User: The target is the exodeoxyribonuclease 7 small subunit from Syntrophomonadaceae: MENINFELALKRLEDIVSLIEKGQLDLDESIKLFEEGMKLSVFCQTELEKADNKIKLLLADEETGELKIISQD
The starting antibody Fv, numbered sequentially along each chain: VH: EVQLVESGGGLVQPGGSLRLSCAASGYTFSNYPIHWVRQAPGKGLEWVGYNNPLVDFSNYNEKFKGRFTISSDKSKNTAYLQMNSLRAEDTAVYYCSRLDQETGLDYWGQGTLVTVSS VL: DIQMTQSPSSLSASVGDRVTITCRASQAIRGFLAWYQQKPGKAPKLLIYSASSLQTGVPSRFSGSGSGTDFTLTISSLQPEDFATYYCQEYNPIGSTFGQGTKVEIK

Predicted structure:
């Protein structure tokens, strides 16, 4: 469902990092690139936390059979 | 099919403001940055800036920084170009285009004409 | 702040001619190089991406080559529908720059 957004965000983040590593950016360009990169990093971290929480809920359901997975963000 | 449709162009006086819209359809809007490119009559293409709807990040050609704001509304699959303090040299056809990270600006709208004149 | 300079600014050619357009960057490009075709009153159309890869639906008479600062678009045998203006573009994650364009006219 959101896997395409995560993969594309990660790809863009990797492209941003690669460009910074080439060392050809001036300061203003680097700051703008870091700004988008930080937003992408937060997005990716949030998606990983959602996935981890979903796995924990699924494992609890399998162990007990008593709990249902109610929601995920 | 991917479609981009610009709207909101028209005649405006110098110093005025105008907001252009780029309505997108046929794909997942948040997966692709929207770029704005303009073309003055008889002139070449000039990159204005972009918005990445996934993280609501925008960047601009320095020439326009401070006067133009690029944004999007994911719930409407629409990108916006807000232009303020318009000058005669801002007269142009304004295109929106979708960025595919592998291929570039692969789909373009038809353009909308902005005329800045007394 | 990369600048893209196309050469020539315009040319006249006949159907069947081989046409070569060059694009020179003021410094080695930081991202990808693309070529676009634009006919009067129409939006640009992507022809070539990553310097040499043909976009889907583009005839094989179009080809691109080059790296670093010097890039070439070639039309091997000009057709009537190829009379248009051609633009090169450098793009990278943070921004983009177009060349000034090359107009290809009928002789």
């Amino acid at each position: 469902m959101e896997n395409i957004n995560f993969e594309l965000a990660l790809k863009r983040l990797e492209d941003i990092v690669s460009l910074i590593e080439k060392g050809q950016l001036d300061l203003d360009e680097s700051i703008k690139l870091f700004e988008e990169g930080m937003k992408l990093s937060v997005f990716c971290q949030t998606e990983l936390e959602k996935a981890d929480n979903k796995i924990k809920l699924l494992l609890a359901d399998e162990e007990t059979g008593e709990l249902k997975i109610i929601s995920q963000d | 099919e991917v479609q981009l449709v610009e709207s909101g162009g028209g005649l405006v006086q110098p110093g005025g403001s105008l907001r252009l819209s780029c309505a997108a359809s046929g794909y997942t809007f948040s997966n692709y940055p929207i770029h704005w490119v303009r073309q003055a009559p008889g002139k070449g293409l000039e990159w204005v800036g972009y918005n990445n709807p996934l993280v609501d990040f925008s960047n601009y050609n320095e020439k326009f920084k401070g006067r133009f704001t690029i944004s999007s509304d994911k719930s409407k699959n629409t990108a916006y170009l807000q232009m303020n303090s318009l000058r005669a040299e801002d007269t142009a056809v304004y295109y929106c285009s979708r960025l595919d990270q592998e291929t570039g600006l692969d789909y373009w709208g038809q353009g909308t004409l902005v005329t800045v004149s007394s | 702040d990369i600048q893209m300079t196309q050469s020539p600014s315009s040319l006249s050619a006949s159907v069947g001619d081989r046409v070569t357009i060059t694009c020179r960057a003021s410094q080695a490009i930081r991202g990808f190089l693309a070529w676009y075709q634009q006919k009067p009153g129409k939006a640009p159309k992507l022809l070539i991406y990553s310097a040499s890869s043909l976009q889907t639906g583009v005839p094989s008479r179009f080809s691109g080559s080059g790296s670093g600062t010097d890039f070439t678009l070639t039309i091997s045998s000009l057709q009537p529908e190829d009379f248009a203006t051609y633009y090169c573009q450098e793009y990278n994650p943070i921004g983009s720059t177009f060349g000034q364009g090359t107009k290809v006219e009928i002789k």

Advisor: Every structure and binding outcome here is a computed prediction, with no measured affinity behind it.

User: Is VH Y50R/V55I an upgrade over the starting design?

Advisor: No, it's a predicted sideways move. VH Y50 hydrogen-bonds to target R12 and E36; arginine forms a salt bridge with E36 but puts positive charge beside R12. VH I55 keeps valine's packing on target K39 and L40 and adds F43, while VH L54 loses F43 and VH N52 loses its bond to E36. Gains and losses may cancel.

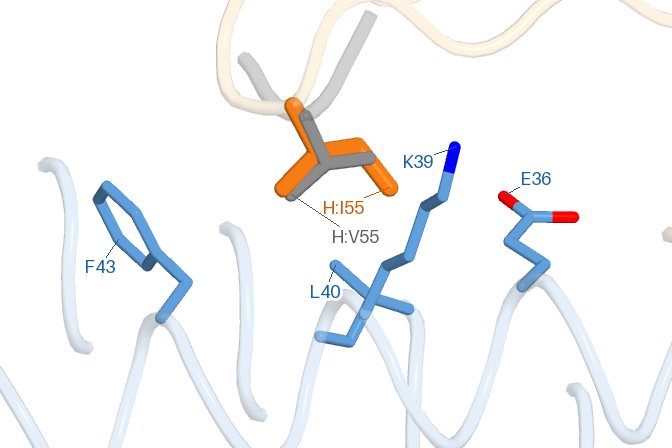
VH V55I near target E36, K39, L40 and F43, with the old side chain gray, the new one orange and target residues blue. Here and below, any dashes link polar atoms that lie close in one sampled model; the discussion ignores those that don't recur across predictions.

User: Does VH N52T with VL P93S make a better binder?

Advisor: No, it's predicted to be no different. Threonine keeps the hydrogen bond to target E36. VL P93 packs on target D15 and L19 and bonds to R12 through its backbone, whereas serine only grazes L19, L25 and E29. The pose shifts, and new VH packing on target L8, F43 and K32 may compensate.

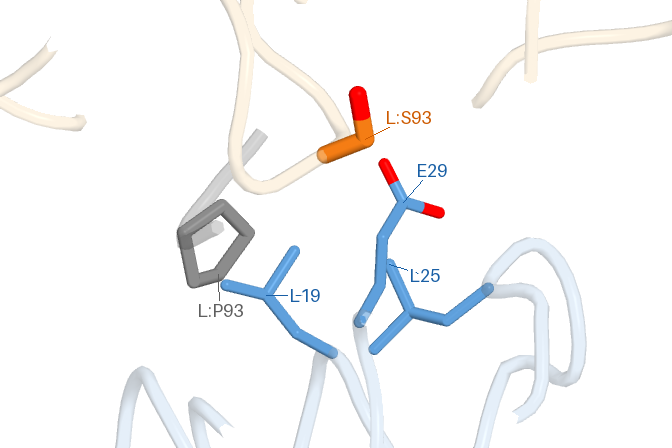
VL P93S near target L19, L25 and E29, with the old binder laid onto the new pose.

User: What happens to binding with VH F57L?

Advisor: Predicted binding decreases. The CDR-H2 phenylalanine lies against target K32, E35, E36 and K39, and with leucine no reliable pose emerges. A broad ring probably covers the carbon stretches of those charged side chains better.

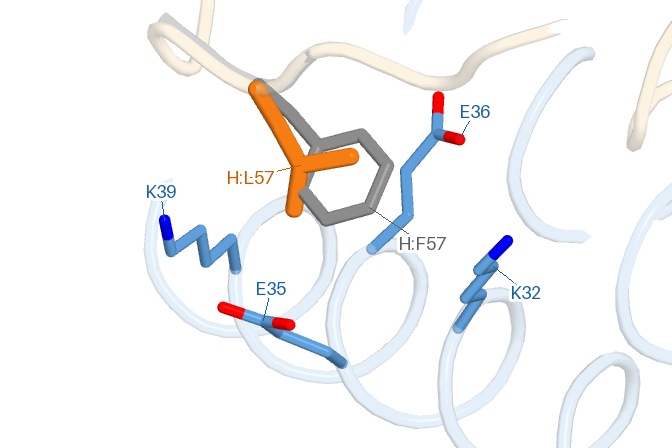
VH F57L near target K32, E35, E36 and K39.

User: Is the VH V55F/F57K version better than the current lead?

Advisor: No, it's a poorer binder in the predictions, with uncertain placement. Phenylalanine may crowd valine's spot on target K39 and L40, while lysine replaces the ring with positive charge near target K32 and K39. Either could be responsible.

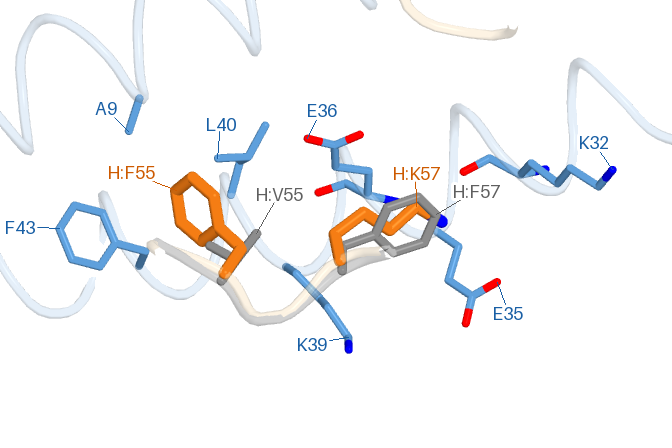
VH V55F/F57K laid onto the earlier design's pose, near target A9, K32, E35, E36, K39, L40 and F43.

User: Is VH V55I with VL N92S an upgrade?

Advisor: No, it's a predicted downgrade, without a dependable pose. VL N92 packs on target L19, which serine may be too short to reach. VH V55I appears in an earlier neutral variant, so suspicion leans toward the serine, though neither edit is tested alone.

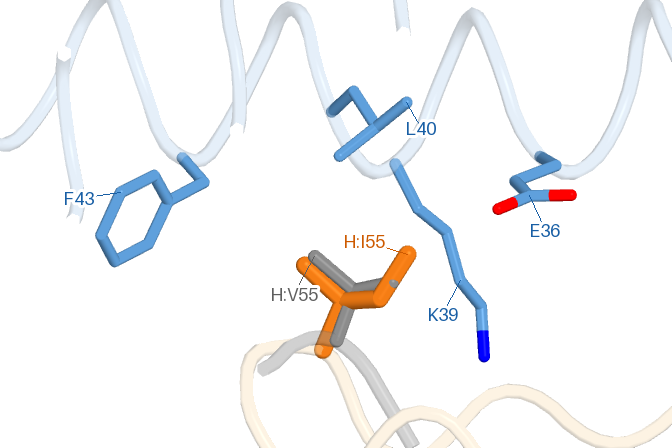
VH V55I near target E36, K39, L40 and F43.

User: Does VH N52I with VL R30V improve the binder?

Advisor: No, it's modelled as a worse one, and its position is unresolved. Isoleucine cannot make VH N52's hydrogen bond to target E36. Valine cannot make VL R30's salt bridge to target E29, and has less reach toward L19 and L25.

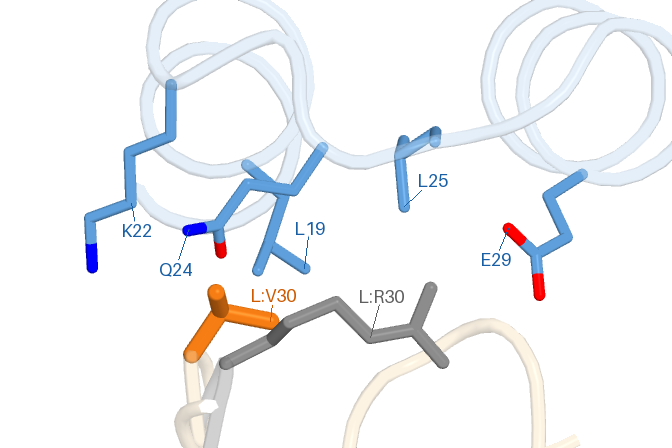
VL R30V near target L19, K22, Q24, L25 and E29.

User: What happens if VH N59D goes in?

Advisor: Binding is expected to decrease, and the pose becomes uncertain. VH N59 only brushes target K32. An acid might seem to suit that lysine, so this contact doesn't explain the result.

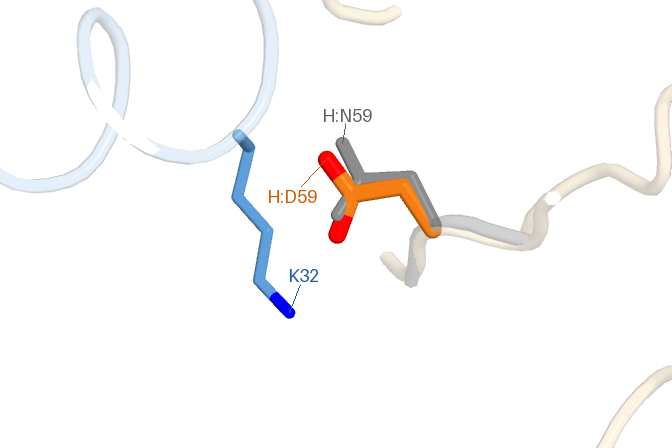
VH N59D near target K32.

User: Is the VH N31D/L54W version the better binder?

Advisor: No, it's predicted to be poorer, with no settled pose. VH N31 rests on target L8, and VH L54 on N5, A9 and F43. Charge beside a leucine or tryptophan's bulk could disturb this largely nonpolar patch.

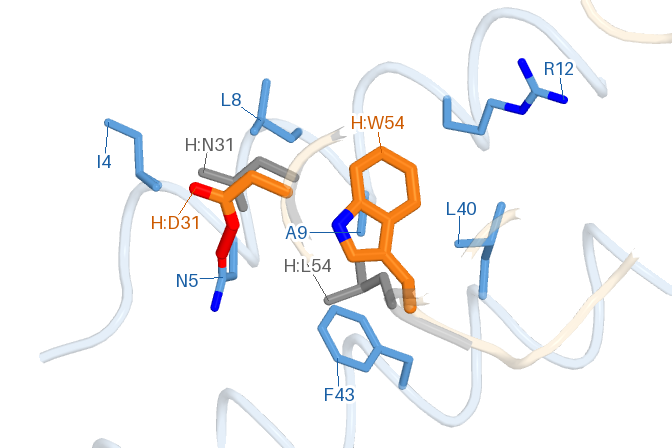
VH N31D/L54W near target I4, N5, L8, A9, R12, L40 and F43.

User: Is VH N31F/L54S an upgrade?

Advisor: No, it's a computed downgrade, again without reliable placement. Serine offers little of leucine's packing on target A9 and F43, and phenylalanine may not fit against L8. Their effects can't be separated.

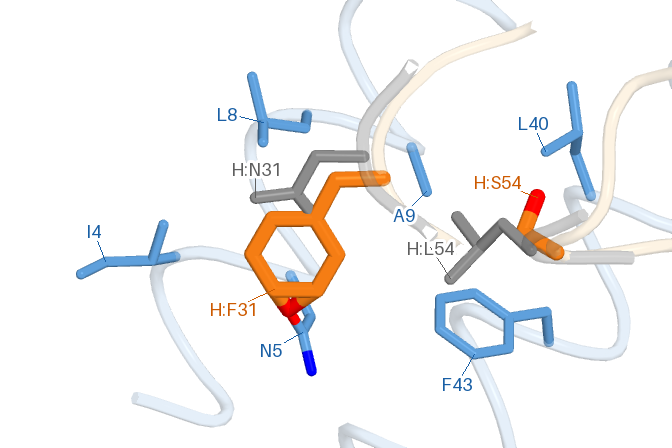
VH N31F/L54S near target I4, N5, L8, A9, L40 and F43.

User: Does VH F57K with VL R30Q make a better binder?

Advisor: No, a worse one by prediction, with an unclear pose. It removes both the ring lying on target K32 through K39 and the charge paired with target E29. Nearby target E35 and E36 apparently don't make lysine an adequate substitute.

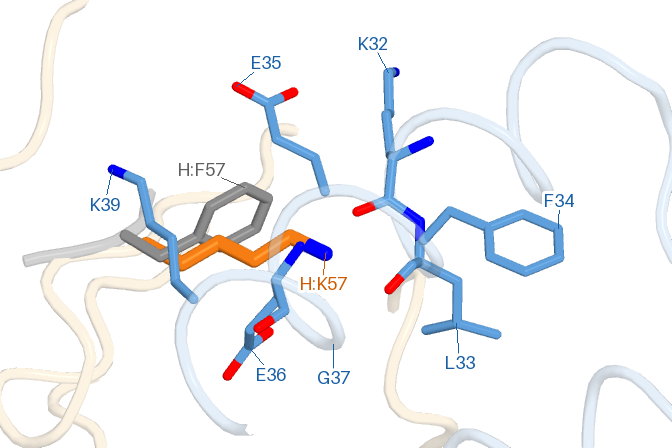
VH F57K laid onto the earlier design's pose, near target K32, L33, F34, E35, E36, G37 and K39.

User: What does VH N52E/F57L do to binding?

Advisor: Predicted binding decreases, and no trustworthy pose emerges. VH F57L is already unfavorable alone, and glutamate replaces a hydrogen-bond partner of target E36 with a charge likely to repel it.

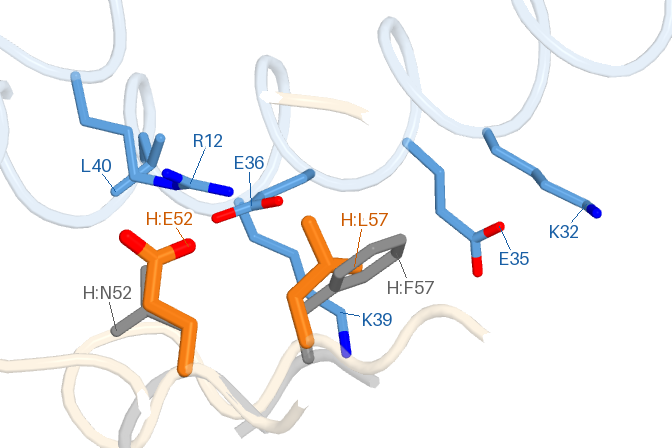
VH N52E/F57L laid onto the earlier design's pose, near target R12, K32, E35, E36, K39 and L40.

User: Is the VH Q101R/L105F version better than the current lead?

Advisor: Yes, it's the better predicted binder and becomes the current lead. In CDR-H3, VH Q101 packs on target R12; arginine instead packs on K11, despite their like charges, and forms a salt bridge with D15. VH 105 makes no consistent target contact either way. The bridge is a plausible cause, but phenylalanine could help indirectly.

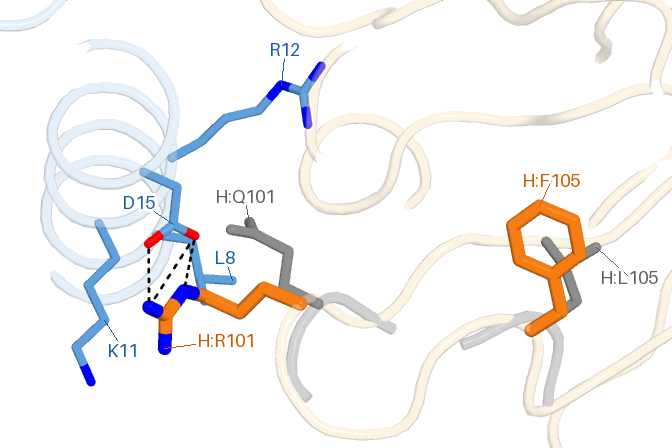
VH Q101R/L105F with target L8, K11, R12 and D15.

User: Is VH L99P an upgrade on that lead?

Advisor: No, it's a predicted downgrade. Leucine's faint contact with target R12 disappears, VH F57 loses target K39, and VH Y32 gains target L8. These small changes explain little; proline may distort CDR-H3.

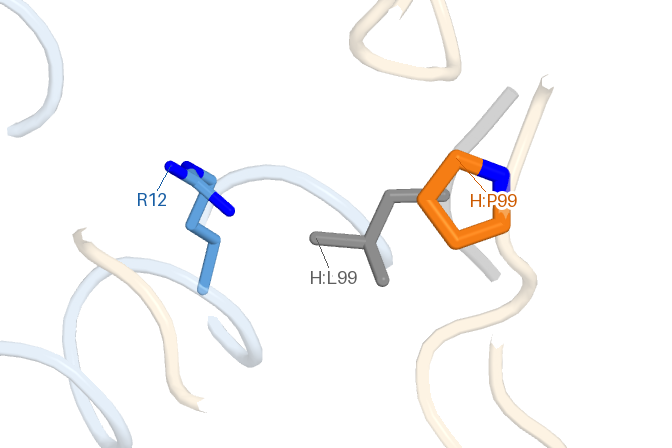
VH L99P near target R12.

User: Does VH F57L with VL R30G make it a better binder?

Advisor: No, a far worse one in the predictions, with no credible pose. Besides losing the VH ring, it strips away an arginine that now packs on target Q24 and L25 and pairs with E29.

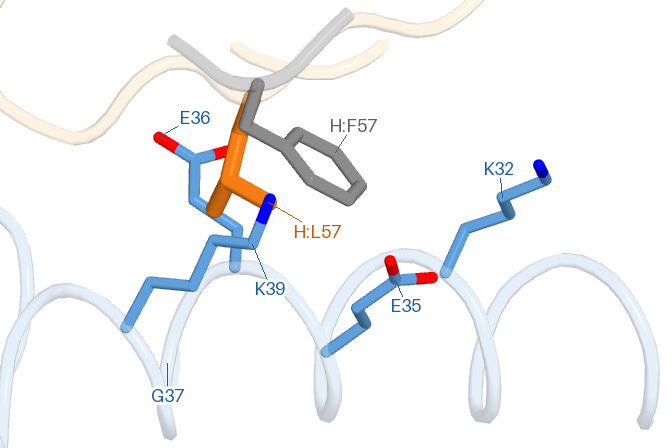
VH F57L laid onto the earlier design's pose, near target K32, E35, E36, G37 and K39.

User: What happens with VH S30T?

Advisor: Predicted binding stays put, so the lead is unchanged. Serine and threonine both just skim target N5, leaving the extra methyl little to do.

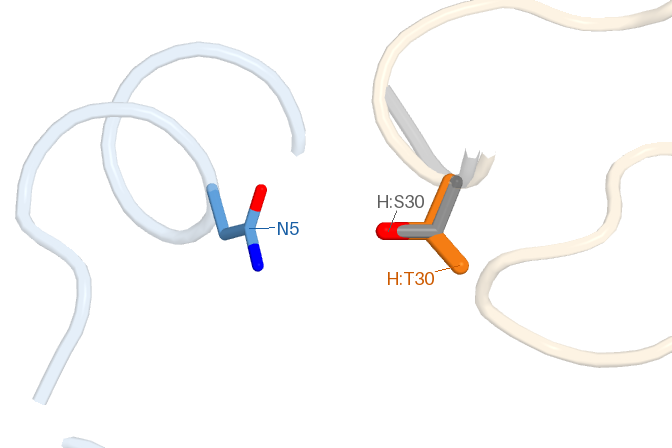
VH S30T near target N5.

User: Is the version with VH V55F and VL I94F the better binder?

Advisor: No, it's predicted to be far poorer and can't be placed reliably. VH V55 fits against target K39 and L40, and VL I94 against E29 and L33. Rings may be too bulky at either site.

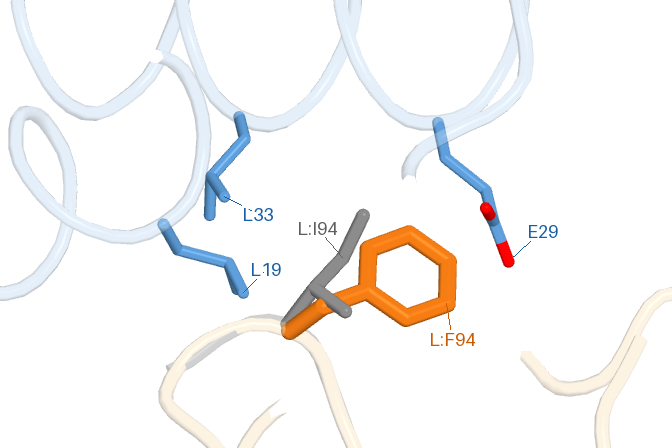
VL I94F near target L19, E29 and L33.

User: Is VH T28A with VL N92D an upgrade?

Advisor: Yes, it's a predicted upgrade, and both edits carry forward. VH 28 goes from grazing target N5 to grazing E2 and N3. Aspartate, similar in shape to asparagine, keeps VL 92's packing on target L19. The contacts don't explain the gain or show which edit supplies it.

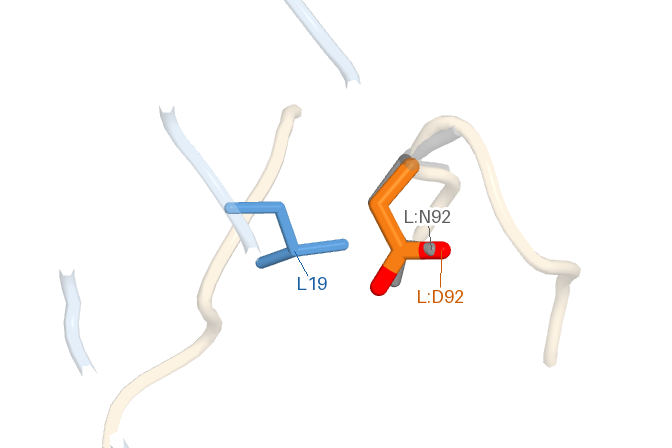
VL N92D near target L19.

User: Does VH N59Y make a better binder?

Advisor: Yes, it's predicted to, and it becomes the current lead. Asparagine by now packs on target K32; tyrosine covers both K32 and L33. VH D56 also gains a backbone hydrogen bond to target K39, although VH F57 loses that residue. Broader nonpolar coverage, which the earlier aspartate couldn't offer, probably helps.

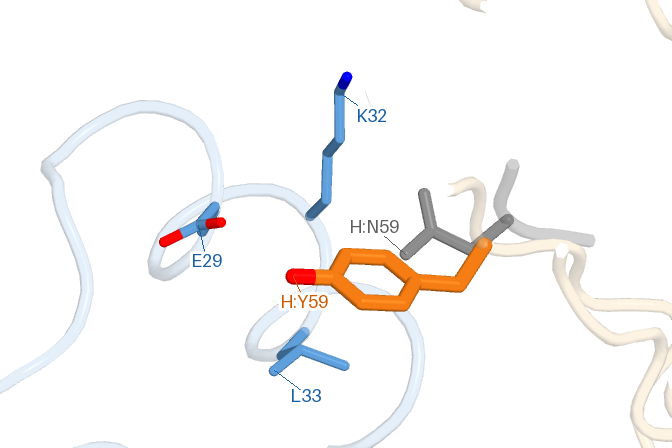
VH N59Y near target E29, K32 and L33.

User: Which design is best overall?

Advisor: The one carrying VH T28A/N59Y/Q101R/L105F and VL N92D, which has a confident modelled interface and is predicted to bind far better than the start: VH: EVQLVESGGGLVQPGGSLRLSCAASGYAFSNYPIHWVRQAPGKGLEWVGYNNPLVDFSYYNEKFKGRFTISSDKSKNTAYLQMNSLRAEDTAVYYCSRLDRETGFDYWGQGTLVTVSS VL: DIQMTQSPSSLSASVGDRVTITCRASQAIRGFLAWYQQKPGKAPKLLIYSASSLQTGVPSRFSGSGSGTDFTLTISSLQPEDFATYYCQEYDPIGSTFGQGTKVEIK

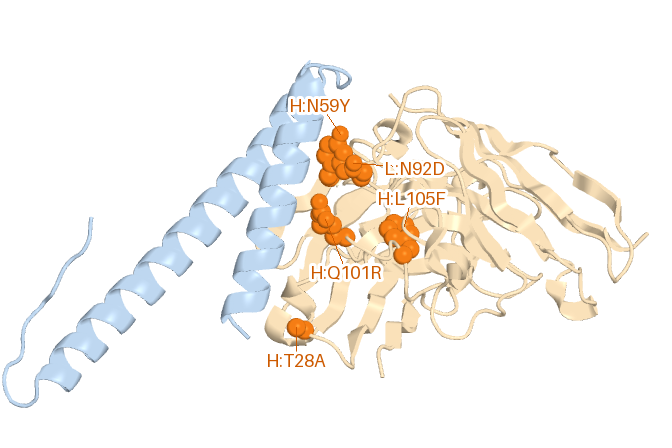
The final complex, with the target pale blue, the binder pale orange and side chains that differ from the start as orange spheres.

User: What does this target want from a binder?

Advisor: The predictions favor aromatic rings at VH 57 and 59, covering target K32, L33, E35 and E36, with the support of single-edit variants at both positions. They favor hydrogen-bonding side chains at VH 50 and 52 facing target E36, and arginine at VH 101 paired with target D15. VL R30 also pairs with D15 in the final model, perhaps offsetting the like charge of nearby VL D92.

Medium-sized nonpolar side chains appear to suit VH 54 and 55, against target A9, L40 and F43, and VL 94, against target L19 and L33. VL P93 packs on target D15, I16 and L19, though a variant with serine there holds level.

The predictions disfavor leucine at VH 57, aspartate at VH 59 and proline at VH 99. With less certainty, since the edits come in pairs, they also discourage lysine at VH 57, replacing VL R30, and large rings at VH 31, 54 or 55 or VL 94.